Scientist: What surface does this nanobody cover on its target, a putative bacterial acetyltransferase?

Colleague: It covers an acidic stretch where two helices meet, plus neighboring strands and loops rich in aromatic side chains. Every structure and binding outcome here is a computed prediction, not a measurement.

Scientist: The target sequence is: MRLECRPMTPQTPQPLTFDSLDTSSRDAVAELFTRTFTASEGEREGILVGNLASELAGLIDDQEVMAIGARQGDALVGCVIFSHLQFEHASRIFMLSPLAVRTAFQRQGIGSQLIRHGLEELQRRSVAVVVTYGDPAFYGKAGFQPIAPGTIQPPFPLSQPQGWLGCSLMGEPLPALPGRPTCVRPFRNPAYW

The starting nanobody is: QVQLVESGGGLVQAGGSLRLSCAASRRTFELYAMAWFRQAPGKEREFVAKIRTSSGSTTYGDSVKGRFTISRDNAEYLVYLQMDSLKPEDTAVYYCAARWFYAGFAGFGDYSYWGQGTQVTVSS

Folding the sequences together gives this model.
Amino acid sequence: MRLECRPMTPQTPQPLTFDSLDTSSRDAVAELFTRTFTASEGEREGILVGNLASELAGLIDDQEVMAIGARQGDALVGCVIFSHLQFEHASRIFMLSPLAVRTAFQRQGIGSQLIRHGLEELQRRSVAVVVTYGDPAFYGKAGFQPIAPGTIQPPFPLSQPQGWLGCSLMGEPLPALPGRPTCVRPFRNPAYW
Amino acid sequence: QVQLVESGGGLVQAGGSLRLSCAASRRTFELYAMAWFRQAPGKEREFVAKIRTSSGSTTYGDSVKGRFTISRDNAEYLVYLQMDSLKPEDTAVYYCAARWFYAGFAGFGDYSYWGQGTQVTVSS
């Protein structure tokens, strides 16, 4: 009688999917940001960013906060969050922050894919401009450009004004918007800026 | 363009000390936070310490708190990692890295600039 010892059929890694998240993903989002930033910045920073991401994920809705998740199967491996900036009688403006890709999945273009999916969804929602506060070398590759002085103010004075970047979704130059906007509540701490 | 050059690695006995250096530029000291990472064979890269060179603010990984000290020399644009009470498990390649910084929360991406690494070996 022959015992069958078949080699295990190799499984193709499940492809990545990119979808809008809702508030049911809050714990997965918090875990992703906490672990990713702990690995890169240390535990204190990981906790701080994880709490920020958790608060934002709890506010996901159709109007003020949007998040795109990257999943491999059921596992969340990346997330980008966008939130509204309120200007007086102004075009719809969103801010990209924060962004994480799980450490083992980094340097595979997933961060850029998250941004692209988010910008496409915001464009479908008739958002005119997305801004971000971050490294110009990184976000420049995603189509963000320096904002001309005095055209779009940040919610708070910036420690590194060179990192205030914008991307027009309407095919036109970035508009000049009067006044300083109001950000969503989790970002209303001047020390974050 | 940011260029980072590590030095100071070597062989040291357990319980001993070693100081690593990372040479950077004035622009790096003004615009970037700097960090040390390490990677042992077969393990993921591990955060060791970071310093915001403009303010001197420091953060340490849990495995090195109380034993390692990160510091800066603004005149020579050097960042140091003083490693005391070394253990065999500290054996790794140590990398200097830089990222653009902002006040208040972690950056929007990876460390963009990395040195070549310097080997530290701690014998028992």

Numbering runs sequentially along each chain, without an antibody scheme. Each mutant is compared with the template, the best design so far. What happens when binder Phe101 changes to Gln and Gly107 to Tyr, both in CDR3?

Colleague: Phe101 rests on target Gln160, while Gly107 has no stable partner. The pair is predicted to be tolerated, with no gain, so the template stays. Gln101 makes a backbone hydrogen bond to Gln160, but Tyr107 only grazes the target, so its ring probably adds little.

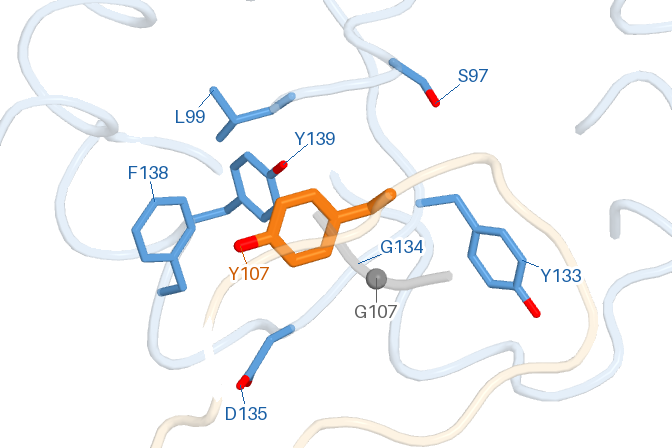
Gly107 to Tyr near target Ser97, Leu99 and Tyr133, with the old binder laid onto the new pose, the old side chain gray, the new one orange and target residues blue. The close-ups each come from a single predicted structure, whose polar contacts are dashed; some don't hold up in repeat predictions, and the text doesn't count them.

Scientist: What about Ala103 to Phe?

Colleague: This CDR3 alanine brushes target Ser159 and Ala191 through Trp193. Predicted binding is about the same, and the change is dropped. The pose shifts and Phe103 meets target Tyr133 and Tyr192, perhaps trading one fit for an equivalent one.

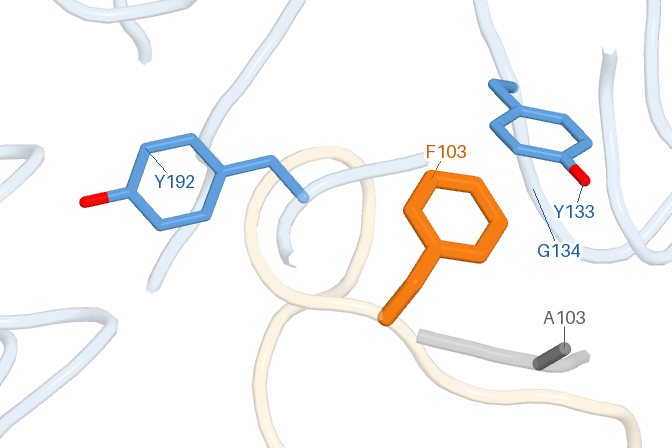
Ala103 to Phe beside target Tyr133 and Tyr192, with the old binder laid onto the new pose.

Scientist: And Trp100 to Asn, also in CDR3?

Colleague: Trp100 lies against target Gly134 through Pro136, Gln160, Gln162 and Gly163. The mutant is predicted to bind more tightly and becomes the template. Asn100 hardly touches the target, but the pose shifts: binder Phe101 reaches target Tyr133, and framework Phe47 forms a backbone hydrogen bond with target Ala39. The bulky indole may have obstructed this arrangement.

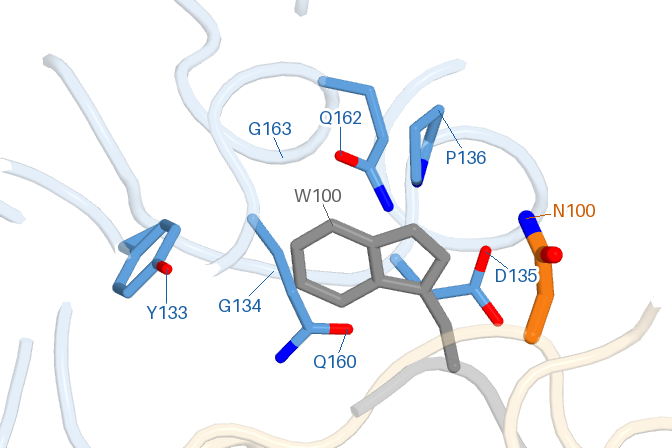
Trp100 to Asn near target Asp135, Pro136 and Gln160.

Scientist: How do Ala106 to Gly and Phe108 to Ala fare?

Colleague: In CDR3, Ala106 skims target Tyr133, and Phe108 sits against target Leu99 through Val101, Gly111 and Phe138. The changes are predicted to be tolerated, but aren't kept. Ala108 still touches Phe138 and adds a backbone hydrogen bond to target Tyr139, possibly offsetting the missing ring.

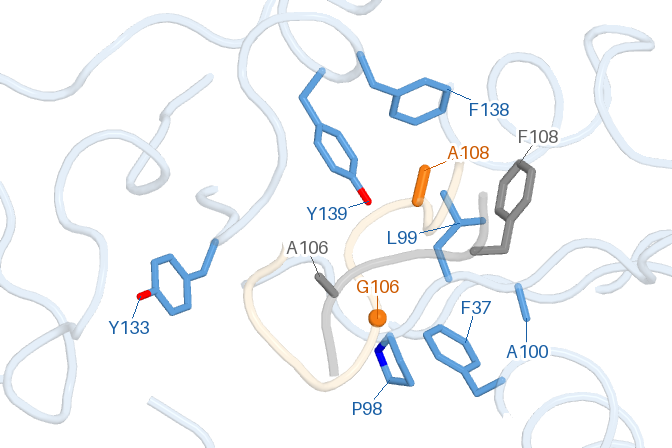
Phe108 to Ala and Ala106 to Gly near target Leu99, Phe138 and Tyr139.

Scientist: Suppose Ala103 goes to Val and Gly104 to Arg?

Colleague: Ala103 now contacts target Tyr133, and its neighbor Gly104 lightly touches target Glu45 and Val49. Together the changes are predicted to be advantageous, giving a new template. Val103 stays on Tyr133, while Arg104 forms a salt bridge with Glu45 and lies along target Leu48 and Tyr192. A long, positive side chain plausibly suits this acidic and hydrophobic spot, though neither change is isolated.

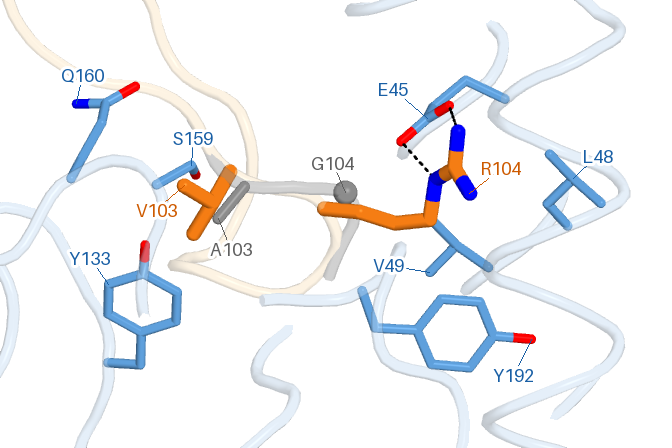
Gly104 to Arg and Ala103 to Val near target Glu45, Leu48, Tyr133 and Tyr192.

Scientist: What of Thr59 to Ser in CDR2, with Arg99 to Lys in CDR3?

Colleague: Thr59 grazes target Glu41, and Arg99 makes a salt bridge with it. This mutant is predicted to bind more weakly and is set aside. Lys99 keeps the bridge, but binder Phe47 loses its backbone bond to target Ala39. Charge alone may not suffice, although Ser59 could also be responsible.

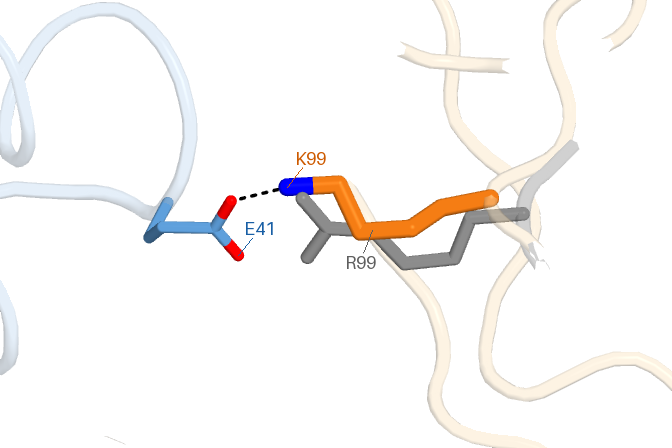
Arg99 to Lys beside target Glu41.

Scientist: What does Tyr32 to Asn do in CDR1?

Colleague: Tyr32 leans on target Gln160. Replacing it is predicted to be damaging, so it stays. The shorter Asn32 scarcely reaches Gln160, and binder Phe47's backbone bond and Arg104's contact with target Tyr192 both disappear. The ring probably helps steady the wider interface.

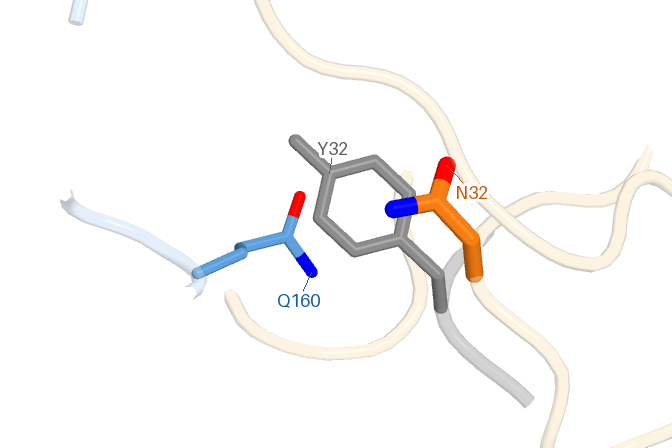
Tyr32 to Asn beside target Gln160.

Scientist: And Val103 to Pro?

Colleague: Val103 rests against target Tyr133. With proline, the binder is predicted to bind much more weakly, so valine remains. Pro103 touches both Tyr133 and Gly134, so its contacts don't explain the drop. Proline restricts the backbone and lacks an amide hydrogen, which may strain the loop.

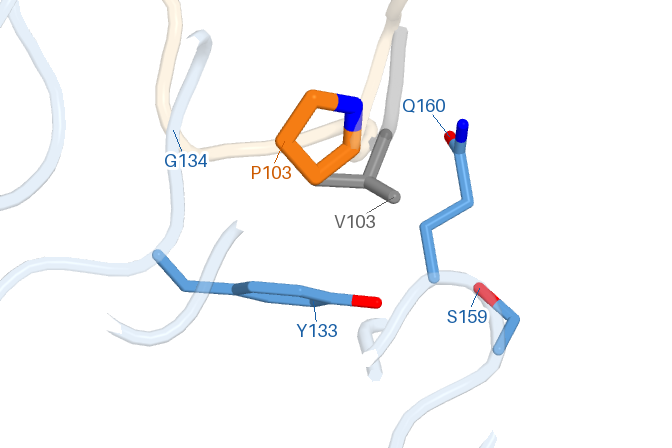
Val103 to Pro near target Tyr133 and Gly134.

Scientist: How about Phe101 to Met with Phe108 to Tyr?

Colleague: Phe101 now fills a patch of target Tyr133 through Pro136, Gln160, Gln162 and Gly163. Phe108 contacts target Leu99, Val101, Gln106 and Phe138. Predicted binding hardly moves, and the template stands. Flexible Met101 covers most of the patch and Tyr108 keeps Leu99 and Phe138, which apparently is enough.

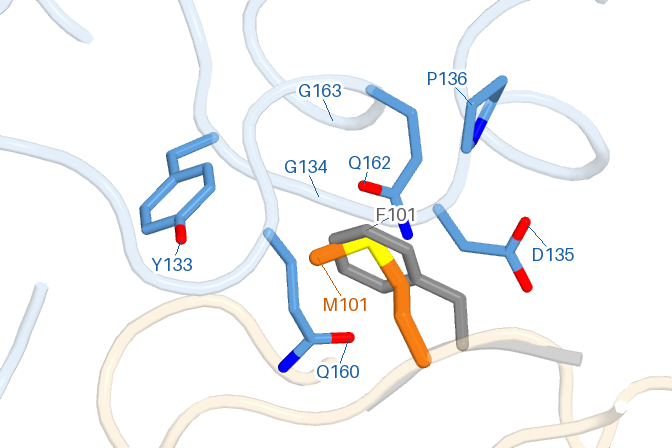
Phe101 to Met among target Tyr133, Asp135, Gln160 and Gly163.

Scientist: And Phe101 to Trp with Tyr102 to Ile?

Colleague: Phe101 occupies that same patch, while Tyr102 lies on target Phe37, Glu41 and Glu45, hydrogen bonding to the last. The pair is predicted to be very damaging and is discarded. Trp101 loses Tyr133 and Gly134, and Ile102 leaves those helical residues for a backbone bond to target Gln160. Either loss could matter.

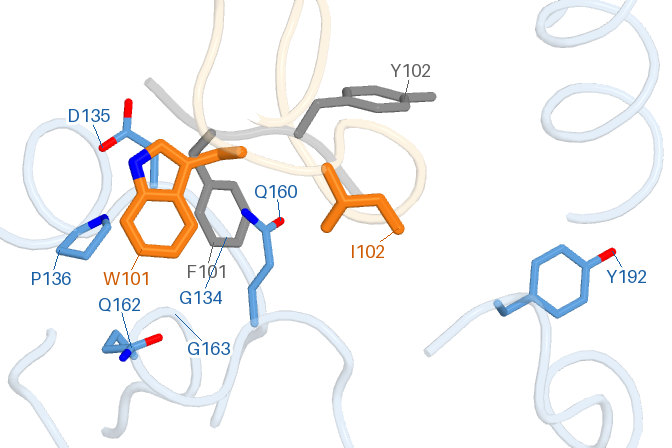
Phe101 to Trp and Tyr102 to Ile near target Asp135, Gln160 and Gln162.

Scientist: What happens with Arg99 to Asn and Ser112 to Trp?

Colleague: Arg99 pairs with target Glu41, and Ser112, late in CDR3, brushes target Asp135. This mutant is predicted to bind far more weakly, so both originals stay. Short, neutral Asn99 cannot make the salt bridge, and Trp112 makes only glancing contacts. The lost charge pairing is a plausible cause, but tryptophan's bulk may contribute.

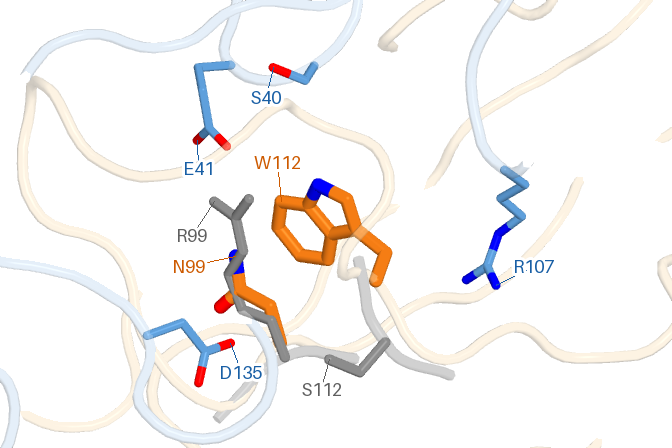
Ser112 to Trp and Arg99 to Asn near target Ser40, Glu41 and Arg107.

Scientist: What about Phe101 to Leu with Ser112 to Val?

Colleague: Phe101 spans the patch from target Tyr133 to Gly163, and Ser112 just reaches Asp135. These changes are predicted to be strongly damaging and aren't kept. Leu101 retains only Asp135, Gln160 and Gln162, and Val112 has no steady partner. Branched leucine may fill the patch less well than methionine, though valine could share the blame.

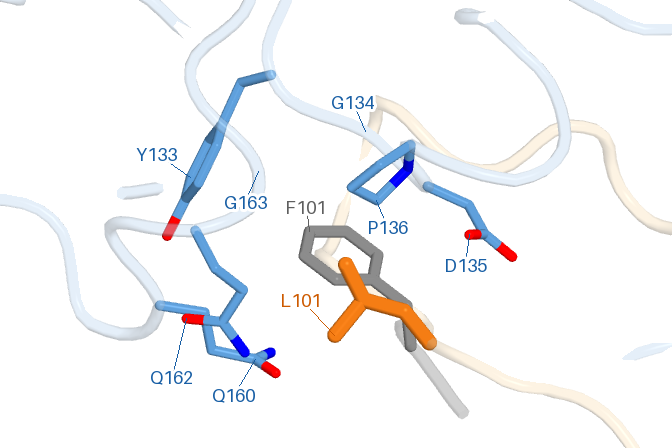
Phe101 to Leu near target Tyr133, Asp135, Gln160 and Gln162.

Scientist: And Phe108 to Arg with Asp110 to Tyr, both in CDR3?

Colleague: Phe108 contacts target Leu99, Val101, Gln106 and Phe138, and Asp110 makes a salt bridge with target Arg107. The pair is predicted to be tolerated, without displacing the template. Arg108 still lies on Leu99 and Phe138, and Tyr110 meets Gln106. A new salt bridge from binder Glu44 to target Arg35 may offset the lost one.

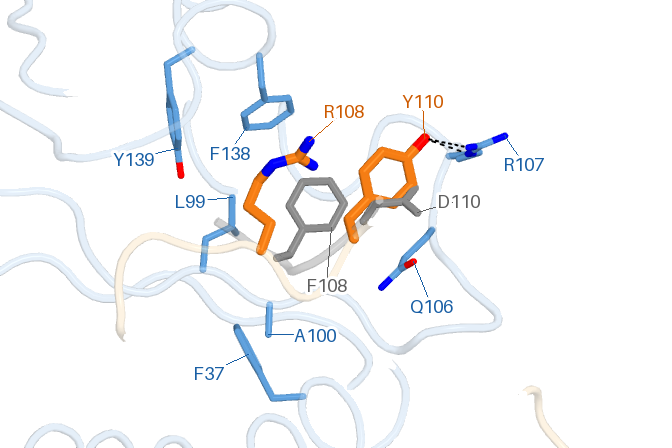
Phe108 to Arg and Asp110 to Tyr near target Leu99, Gln106, Arg107 and Phe138.

Scientist: How does Phe101 to Pro with Tyr102 to Ile fare?

Colleague: Phe101 covers the target's Tyr133 patch, and Tyr102 holds target Phe37, Glu41 and Glu45. The mutant is predicted to bind much more weakly and is dropped. Pro101 has no stable contact, and Ile102 moves to target Gly134 and Asp135. Removing both rings probably unseats this part of the loop.

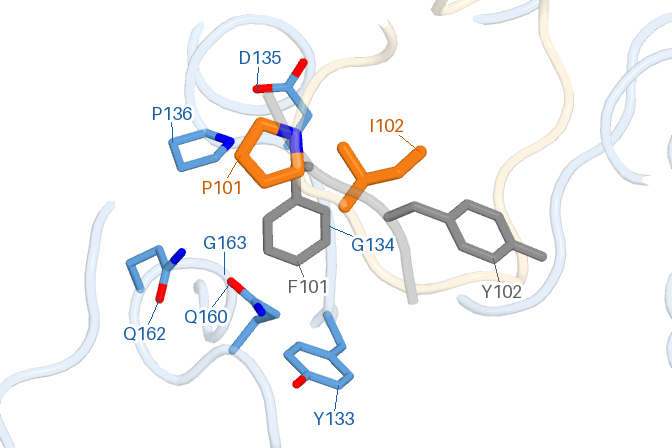
Tyr102 to Ile and Phe101 to Pro near target Gly134, Asp135 and Gln160.

Scientist: What about Phe105 to Val and Tyr111 to Trp in CDR3?

Colleague: Phe105 touches target Leu52, Phe187 and Tyr192, with a backbone hydrogen bond to Ser97. Tyr111 has a backbone bond to target Arg107. This mutant is predicted to bind more tightly and becomes the template. Val105 gives up Leu52 but adds target Tyr133, Trp193 and a backbone bond with Tyr192. Trp111 adds a hydrogen bond to the backbone of target Ser40. Smaller valine may let the loop settle closer, but either change could supply the gain.

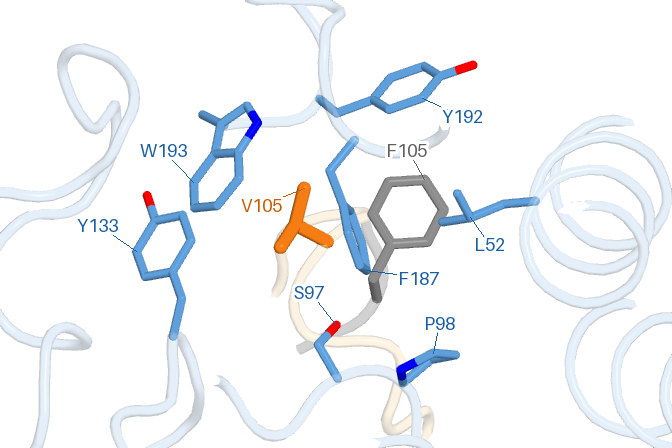
Phe105 to Val among target Tyr133, Phe187, Tyr192 and Trp193.

Scientist: And Asn100 to Val with Val103 to Leu?

Colleague: Asn100 skims target Gln160, while Val103 contacts both Tyr133 and Gln160. The pair is predicted to be damaging, so the template holds. Leu103 keeps both partners and Val100 has none. Binder Tyr32 loses Gln160 and Phe47 loses target Ala39, suggesting that the changes disturb how the binder sits.

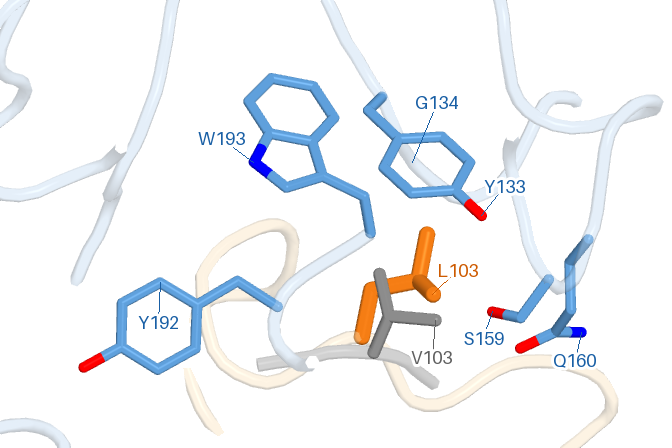
Val103 to Leu near target Tyr133 and Gln160.

Scientist: What does Ala106 to Gly do alone?

Colleague: Ala106 lightly touches target Ser97 through Leu99, Tyr133, Gly134 and Tyr139. Glycine is predicted to be tolerated, with no benefit, so alanine stays. Gly106 gains a backbone bond with Tyr133, while binder Val105 and Gly107 lose theirs with target Tyr192 and Leu99. The exchanges seem to balance.

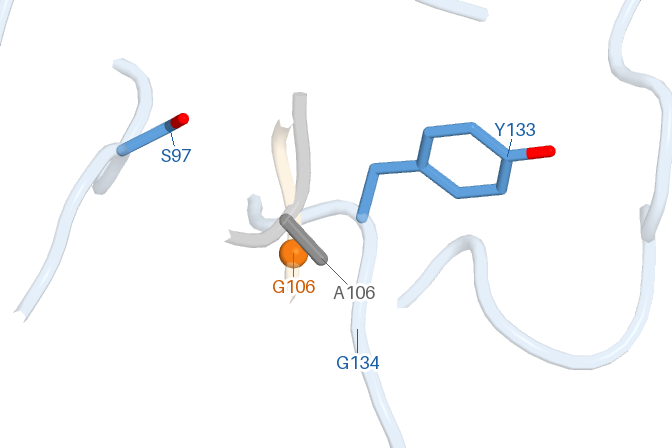
Ala106 to Gly near target Ser97, Tyr133 and Gly134.

Scientist: And Arg104 to Pro with Val105 to Phe?

Colleague: Arg104 forms a salt bridge with target Glu45 and lies along Leu48, Val49 and Tyr192. Val105 nestles among target Tyr133, Phe187, Tyr192 and Trp193. Predicted binding is essentially unchanged, and the template stays. Pro104 makes only faint contacts, while Phe105 regains target Leu52. Added packing may compensate, so the salt bridge appears dispensable here.

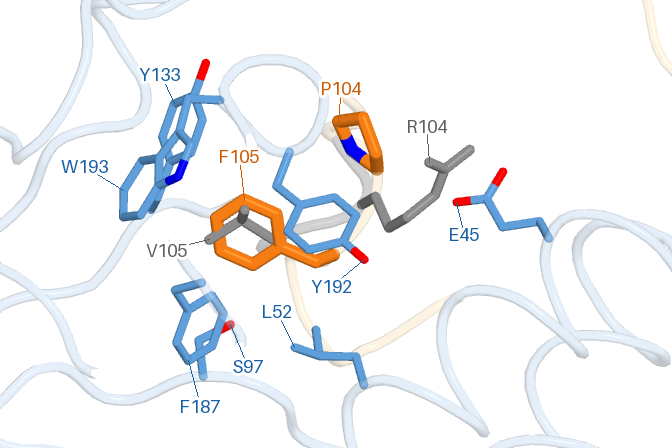
Val105 to Phe and Arg104 to Pro near target Glu45, Leu52, Phe187 and Tyr192.

Scientist: Which design comes out best overall?

Colleague: The one carrying Trp100 to Asn, Ala103 to Val, Gly104 to Arg, Phe105 to Val and Tyr111 to Trp. It is predicted to bind far more tightly than the start, with a confidently modelled interface.

Its sequence is: QVQLVESGGGLVQAGGSLRLSCAASRRTFELYAMAWFRQAPGKEREFVAKIRTSSGSTTYGDSVKGRFTISRDNAEYLVYLQMDSLKPEDTAVYYCAARNFYVRVAGFGDWSYWGQGTQVTVSS

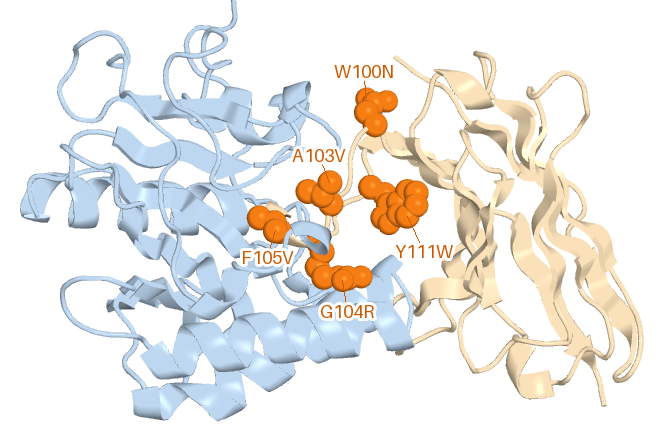
The whole final complex, with the target pale blue, the binder pale orange and side chains that differ from the start as orange spheres.

Scientist: So what does this target want from a binder?

Colleague: The predictions favor positive binder residues, Lys50 and Arg99, at target Glu41, with framework Phe47 against target Ala39 through Gly42. They favor binder Tyr32 on target Gln160, Phe101 or methionine across the Tyr133 patch, and Tyr102 beside target Glu45.

Binder Asn100 is preferred to tryptophan. Val103 with Arg104, and Val105 with Trp111, are favored as pairs, placing compact hydrophobic side chains against the target's aromatic rings and polar groups at its helices. Binder positions 106, 108 and 110 look more forgiving.

The predictions argue against proline at binder position 103 and asparagine at 32. With less certainty, since these changes come in pairs, they also disfavor replacing Arg99, Tyr102 or Ser112, putting leucine, tryptophan or proline at 101, and combining Val100 with Leu103.